Q: This site includes a tryptophan, the largest amino acid, on a target loop. The target is a DUF3024 domain-containing protein, and the binder is a nanobody.

Target: MAFNDLEFHAVKKEVEAFVESRRPPVHIRPELDVAYKIDDQTIEILEVRPQWNGEPGEKMEHATAKITYVRSQKAWNVYWMRASLKWELYERAKTLGDALEIVRADQHGCFFG

Starting binder: DVQLVESGGGLVQPGGSLRLSCAASGFTIRLYAMGWFRQAPGKEREFIGSIGAYDGDTFYAVSEKGRFTISRDNSKNTLYLQMNSLRPEDTAVYYCAARIGLGSPEYYDYWGQGTLVTVSS

How should I read the results?

A: All structures and binding changes are computed predictions rather than measurements. Numbering runs sequentially along each chain, not by an antibody scheme, and every substitution is in the binder.

Q: Asp55, in CDR2, has no steady target contact. What's Asp55 to Arg likely to do to binding?

A: Likely enhance it, so this variant becomes the reference that subsequent rounds build on. Arg55 lies against target Arg22. Arginines can stack despite their like charges, which may explain the gain.

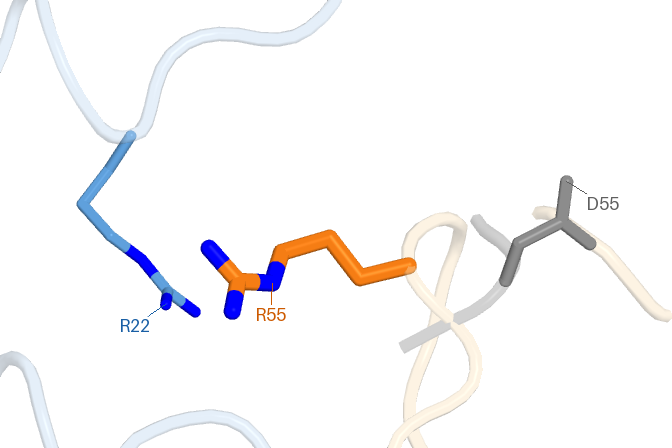
Asp55 (gray) to Arg (orange), with target Arg22 (blue). Throughout, dashed lines are the polar contacts of just the one model drawn; only those that persist from model to model count as bonds in the text.

Q: Ile29, in CDR1, also lacks a steady contact. What is the net effect of Ile29 to Val?

A: None is predicted, and the reference stays. Valine makes no steady contact either, and binder Phe27 leaves target Trp52 at no evident cost.

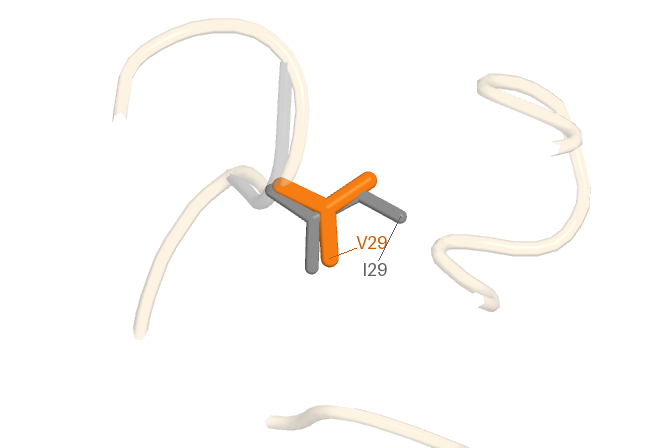
Ile29 to Val, with no target residue close enough to draw.

Q: Could Thr28 to Lys, at another CDR1 position without steady contact, cost some grip?

A: No, the predicted grip stays as before. Lys28 forms a salt bridge with target Glu31, but such pairs often barely repay the water they displace.

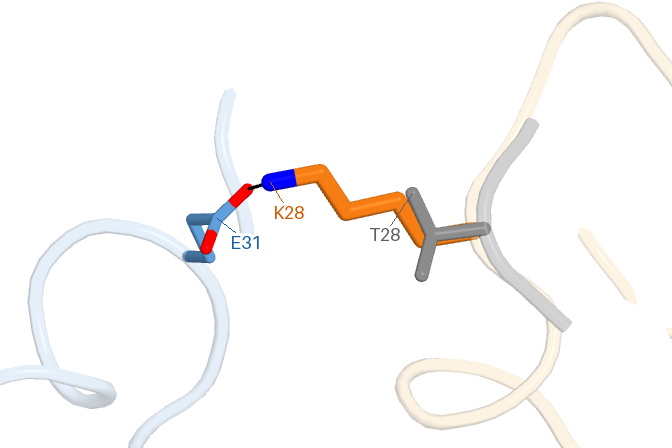
Thr28 to Lys, with target Glu31.

Q: Leu31, in CDR1, touches target Glu31, and its backbone hydrogen-bonds to target Arg49. What happens with Leu31 to Met?

A: Predicted binding is roughly unchanged. Methionine reaches target Ile28 instead and keeps the backbone bond, apparently an even trade.

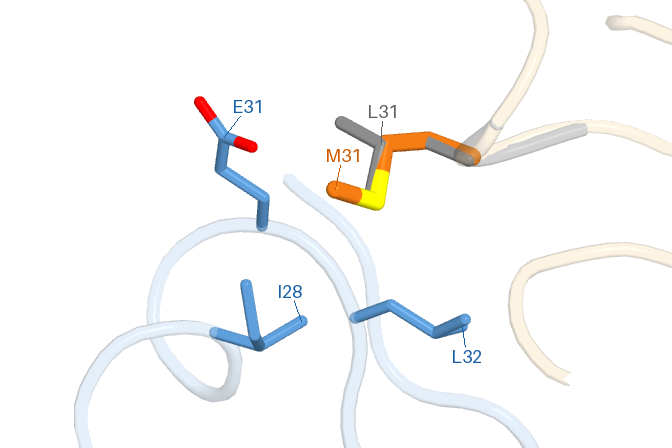
Leu31 to Met, with target Ile28, Glu31 and Leu32.

Q: The backbone of Gly103, in CDR3, hydrogen-bonds to target His62. What's Gly103 to Ser likely to do?

A: Likely nothing. Serine loses that bond and only grazes target His62, Met81 and Leu85. Binder Ser104 trades packing against target Arg82 for a bond to its backbone, perhaps compensating.

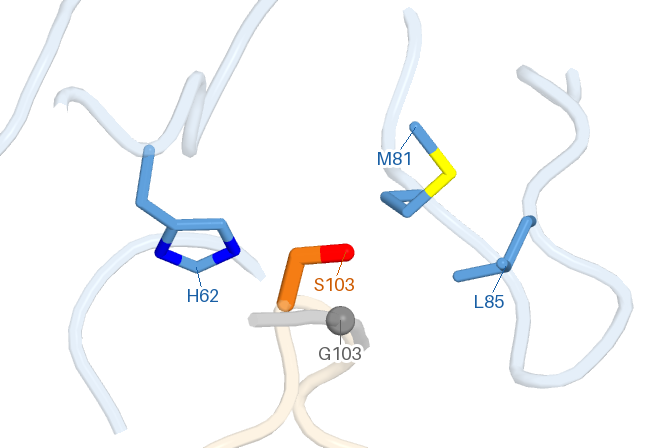
Gly103 to Ser, with target His62, Met81 and Leu85.

Q: Glu106, in CDR3, rests against target Trp80, Arg82 and Ala83, salt-bridging the arginine and hydrogen-bonding to the alanine's backbone. What is the net effect of Glu106 to Met?

A: A predicted loss in binding. Methionine holds no steady contact, and binder Ser104 and Leu102 lose contacts too. The carboxylate probably anchors this loop as an uncharged side chain cannot.

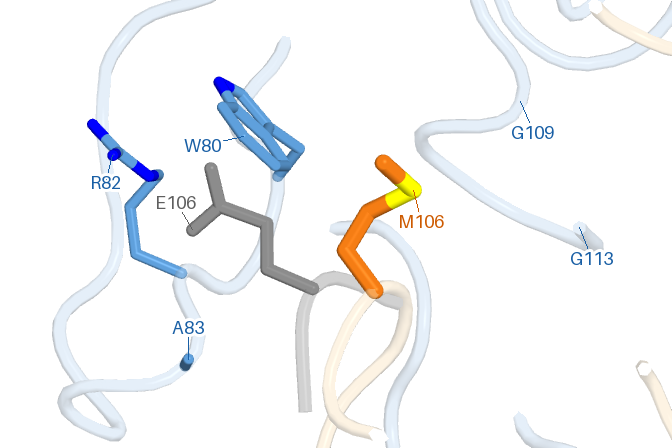
Glu106 to Met, with target Trp80, Arg82 and Ala83.

Q: Ser104, in CDR3, touches target Met81 and Arg82 and hydrogen-bonds to the target backbone at Met81 and Ala83. Could Ser104 to Gly cost some grip?

A: Yes, the modelled grip loosens. Glycine only brushes the target, plausibly because it lacks serine's hydroxyl and makes the loop more flexible.

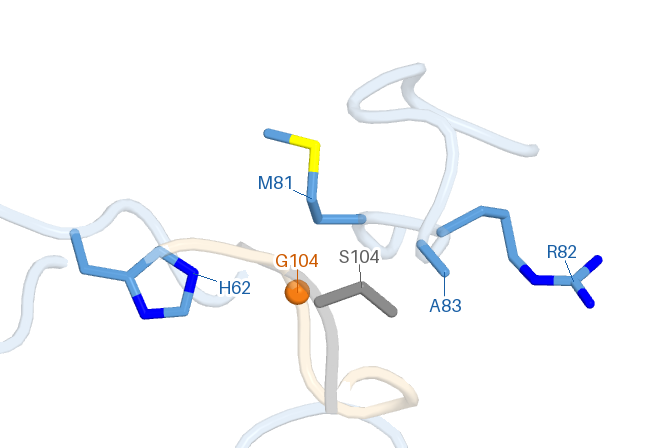
Ser104 to Gly, with target His62, Met81, Arg82 and Ala83.

Q: Tyr54, in CDR2, lies against target Pro24, Pro25 and Ile28. What happens with Tyr54 to Gly?

A: Predicted binding gets far weaker. The binder cannot be placed reliably, so its new contacts are unknown. Aromatic rings pack well against prolines, and covering this nonpolar patch probably matters greatly.

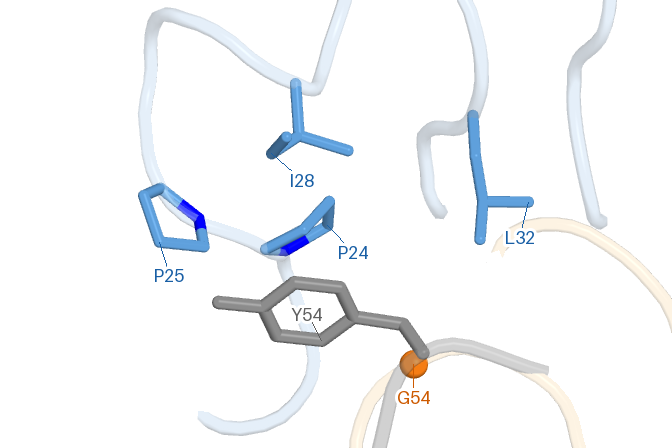
Tyr54 to Gly, laid onto the earlier pose, with target Pro24, Pro25, Ile28 and Leu32.

Q: Ala53, in CDR2, skims target Leu32, Arg49 and Phe112. What's Ala53 to Phe likely to do?

A: Likely nothing. The ring meets target Leu32, Glu47 and Phe112, and a backbone hydrogen bond forms with Phe112. These contacts don't explain the lack of gain.

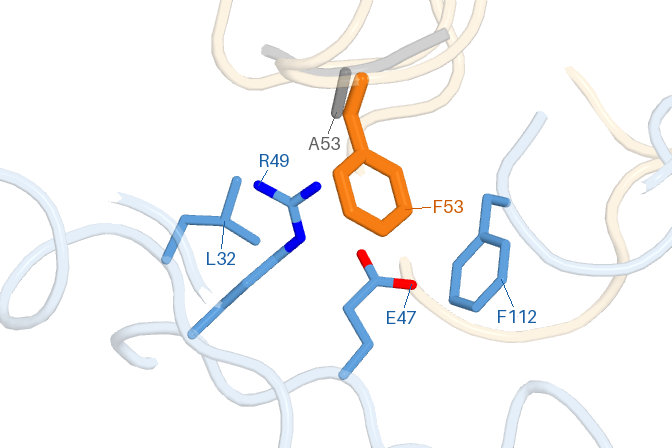
Ala53 to Phe, with target Leu32, Glu47, Arg49 and Phe112.

Q: Ala33, in CDR1, has no steady contact. What is the net effect of Ala33 to Pro?

A: A large predicted gain, so Pro33 joins Arg55 in the reference. Proline only grazes target Arg49, Phe112 and Gly113, while binder Leu31 now reaches target Leu32, and binder Leu102 reaches target Arg49. Proline restricts the backbone and may settle the surrounding loops into a fitting shape.

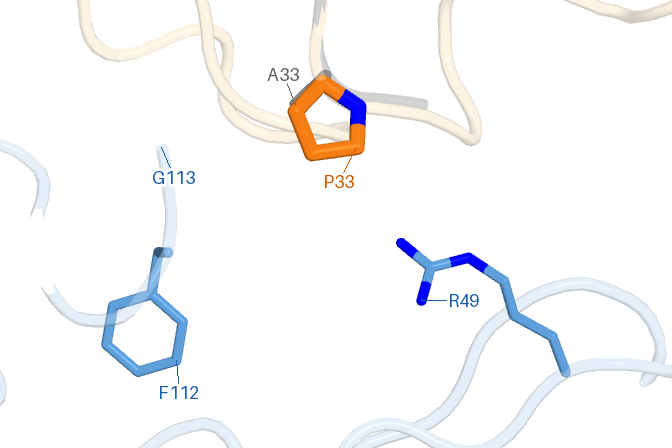
Ala33 to Pro, with target Arg49, Phe112 and Gly113.

Q: Tyr32, in CDR1, leans on target Arg49 and Trp52. Could Tyr32 to His cost some grip?

A: Yes, the predicted grip loosens sharply. Histidine hydrogen-bonds to target Arg49, but neither it nor binder Phe27 rests against target Trp52. One polar bond apparently cannot replace the larger ring's packing.

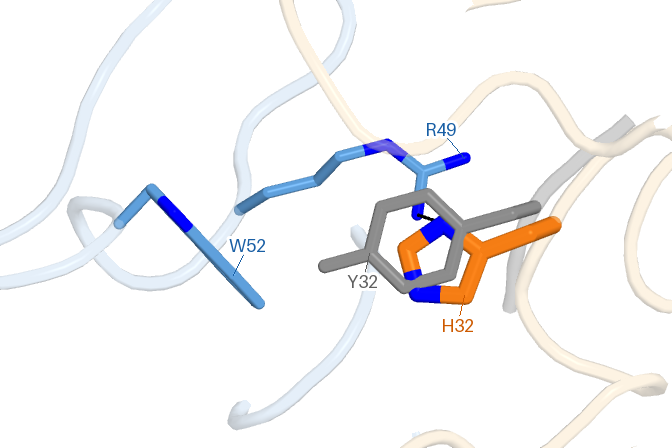
Tyr32 to His, with target Arg49 and Trp52.

Q: Phe59, in CDR2, covers target Gln107, His108 and Gly109. What happens with Phe59 to Ser?

A: Predicted binding hardly changes. Serine hydrogen-bonds to the target backbone at Asp106 and Gly109, and binder Asp57 gains a salt bridge with target Arg22. Polar contacts seem to offset the missing ring.

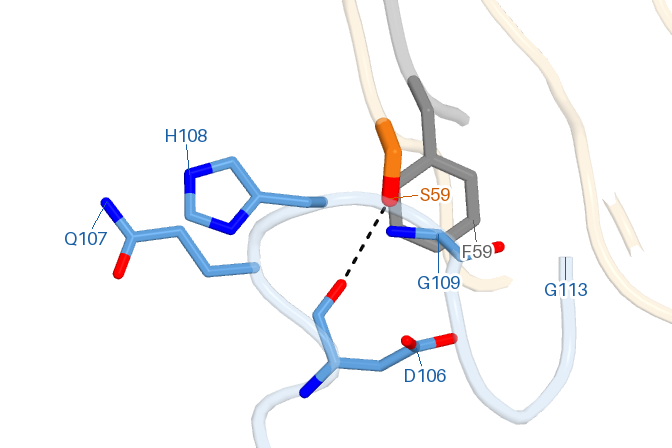
Phe59 to Ser, with target Asp106, Gln107, His108 and Gly109.

Q: Arg99, in CDR3, just reaches target His62 and Gly113. What's Arg99 to Asn likely to do to binding?

A: Likely diminish it. Asparagine has no steady contact, and the backbone bond to target His62 moves from binder Gly103 to Leu102. Arginine may help position CDR3.

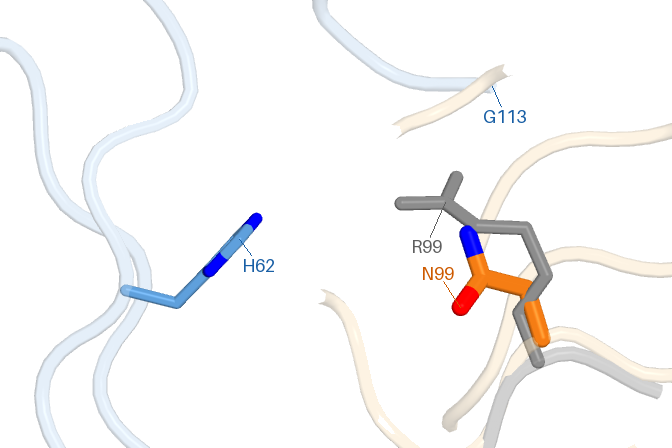
Arg99 to Asn, with target His62 and Gly113.

Q: The reference keeps Gly103 and its bond to target His62. What is the net effect of Gly103 to Asp?

A: A computed loss in binding. Aspartate makes no steady contact, the binder shifts, and its Leu102 leaves target Arg49 and His62 for Trp52. Since serine is tolerated, charge or extra bulk is the likelier problem than losing glycine itself.

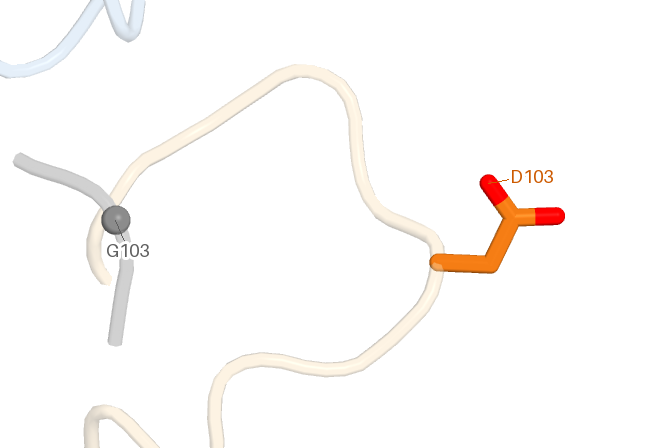
Gly103 to Asp, with the old binder laid onto the new pose and no target residue close enough to draw.

Q: Ile100, in CDR3, sits against target Trp52. Could Ile100 to Leu cost some grip?

A: Yes, the grip is expected to loosen. Leucine loses the tryptophan, as do binder Phe27 and Tyr32. Leucine and isoleucine are isomers, so this cluster probably depends on where the side chain branches.

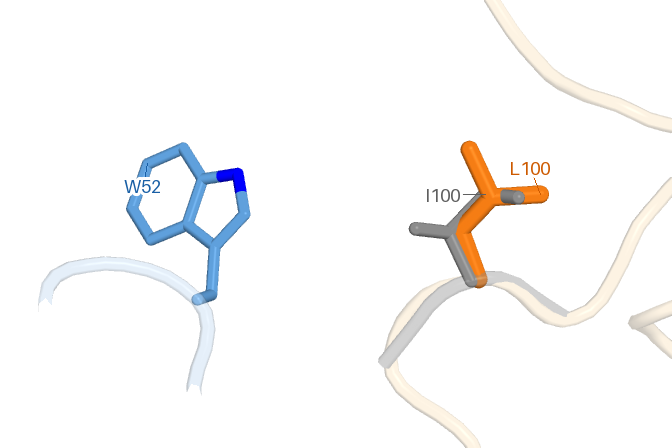
Ile100 to Leu, with target Trp52.

Q: Phe59 still covers the target loop from Gln107 to Gly109. What happens with Phe59 to Asp?

A: Predicted binding gets much weaker. Aspartate keeps only target Gly109. Serine shows that the ring is replaceable, so the likely trouble is a negative charge near target Asp106, without serine's compensating hydrogen bonds.

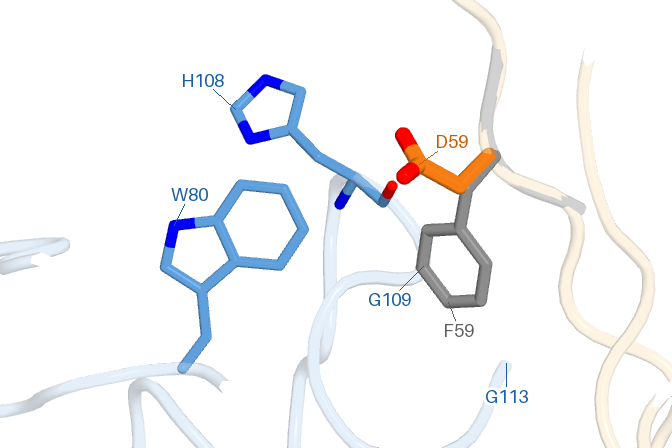
Phe59 to Asp, with the old binder laid onto the new pose, beside target Trp80, His108, Gly109 and Gly113.

Q: Arg99 still lightly touches target His62 and Gly113. What's Arg99 to Trp likely to do to binding?

A: Likely weaken it. Tryptophan presses against target Arg49, Met60 and His62, but the pose shifts and binder Leu31, Ser50 and Leu102 each lose a contact. Its bulk may disturb more than it adds.

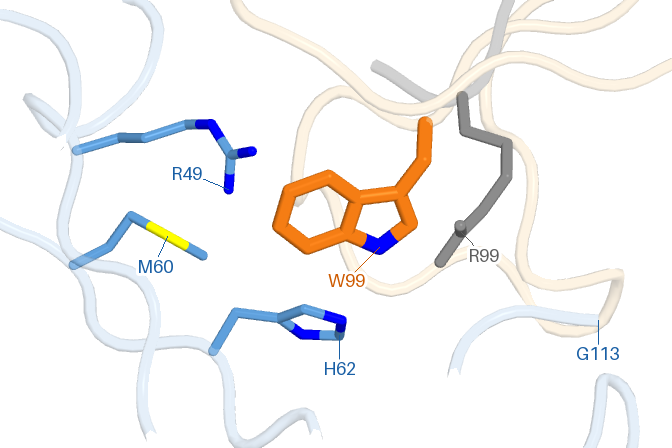
Arg99 to Trp, with target Arg49, Met60, His62 and Gly113.

Q: Which design comes out best?

A: The one carrying just Asp55 to Arg and Ala33 to Pro. It is predicted to bind far better than the start, with a confidently modelled interface.

Final binder: DVQLVESGGGLVQPGGSLRLSCAASGFTIRLYPMGWFRQAPGKEREFIGSIGAYRGDTFYAVSEKGRFTISRDNSKNTLYLQMNSLRPEDTAVYYCAARIGLGSPEYYDYWGQGTLVTVSS

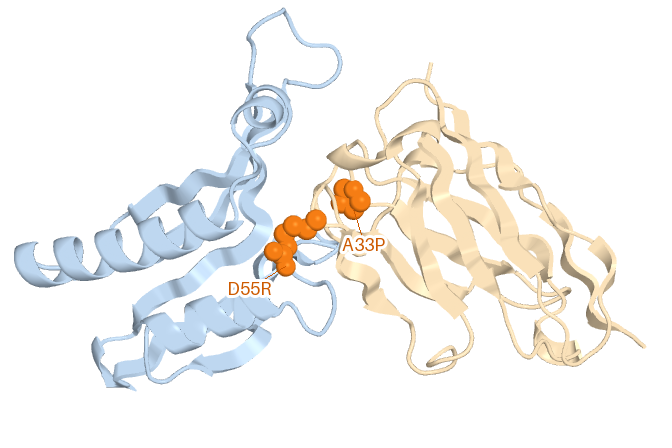
The final complex, with the target pale blue, the binder pale orange, and binder Pro33 and Arg55 as orange spheres.

Q: What does this target want from a binder?

A: The predictions favor closely fitted packing at two patches: binder Tyr54 on target Pro24, Pro25 and Ile28, and binder Tyr32 and Ile100 on target Trp52. Along target Trp80 to Ala83, they favor polar partners, namely the hydroxyl of binder Ser104 and the carboxylate of Glu106.

Elsewhere in the binder, they favor proline at 33 and arginine at 55 and 99, although Pro33 and Arg99 scarcely touch the target. Position 59 accepts phenylalanine or serine, and 103 accepts glycine or serine.

They argue against aspartate at 59 or 103, stripping the anchoring side chains, and even conservative swaps at 32 and 100. Extra contacts alone, as with Lys28, Phe53 or Trp99, bring no predicted gain.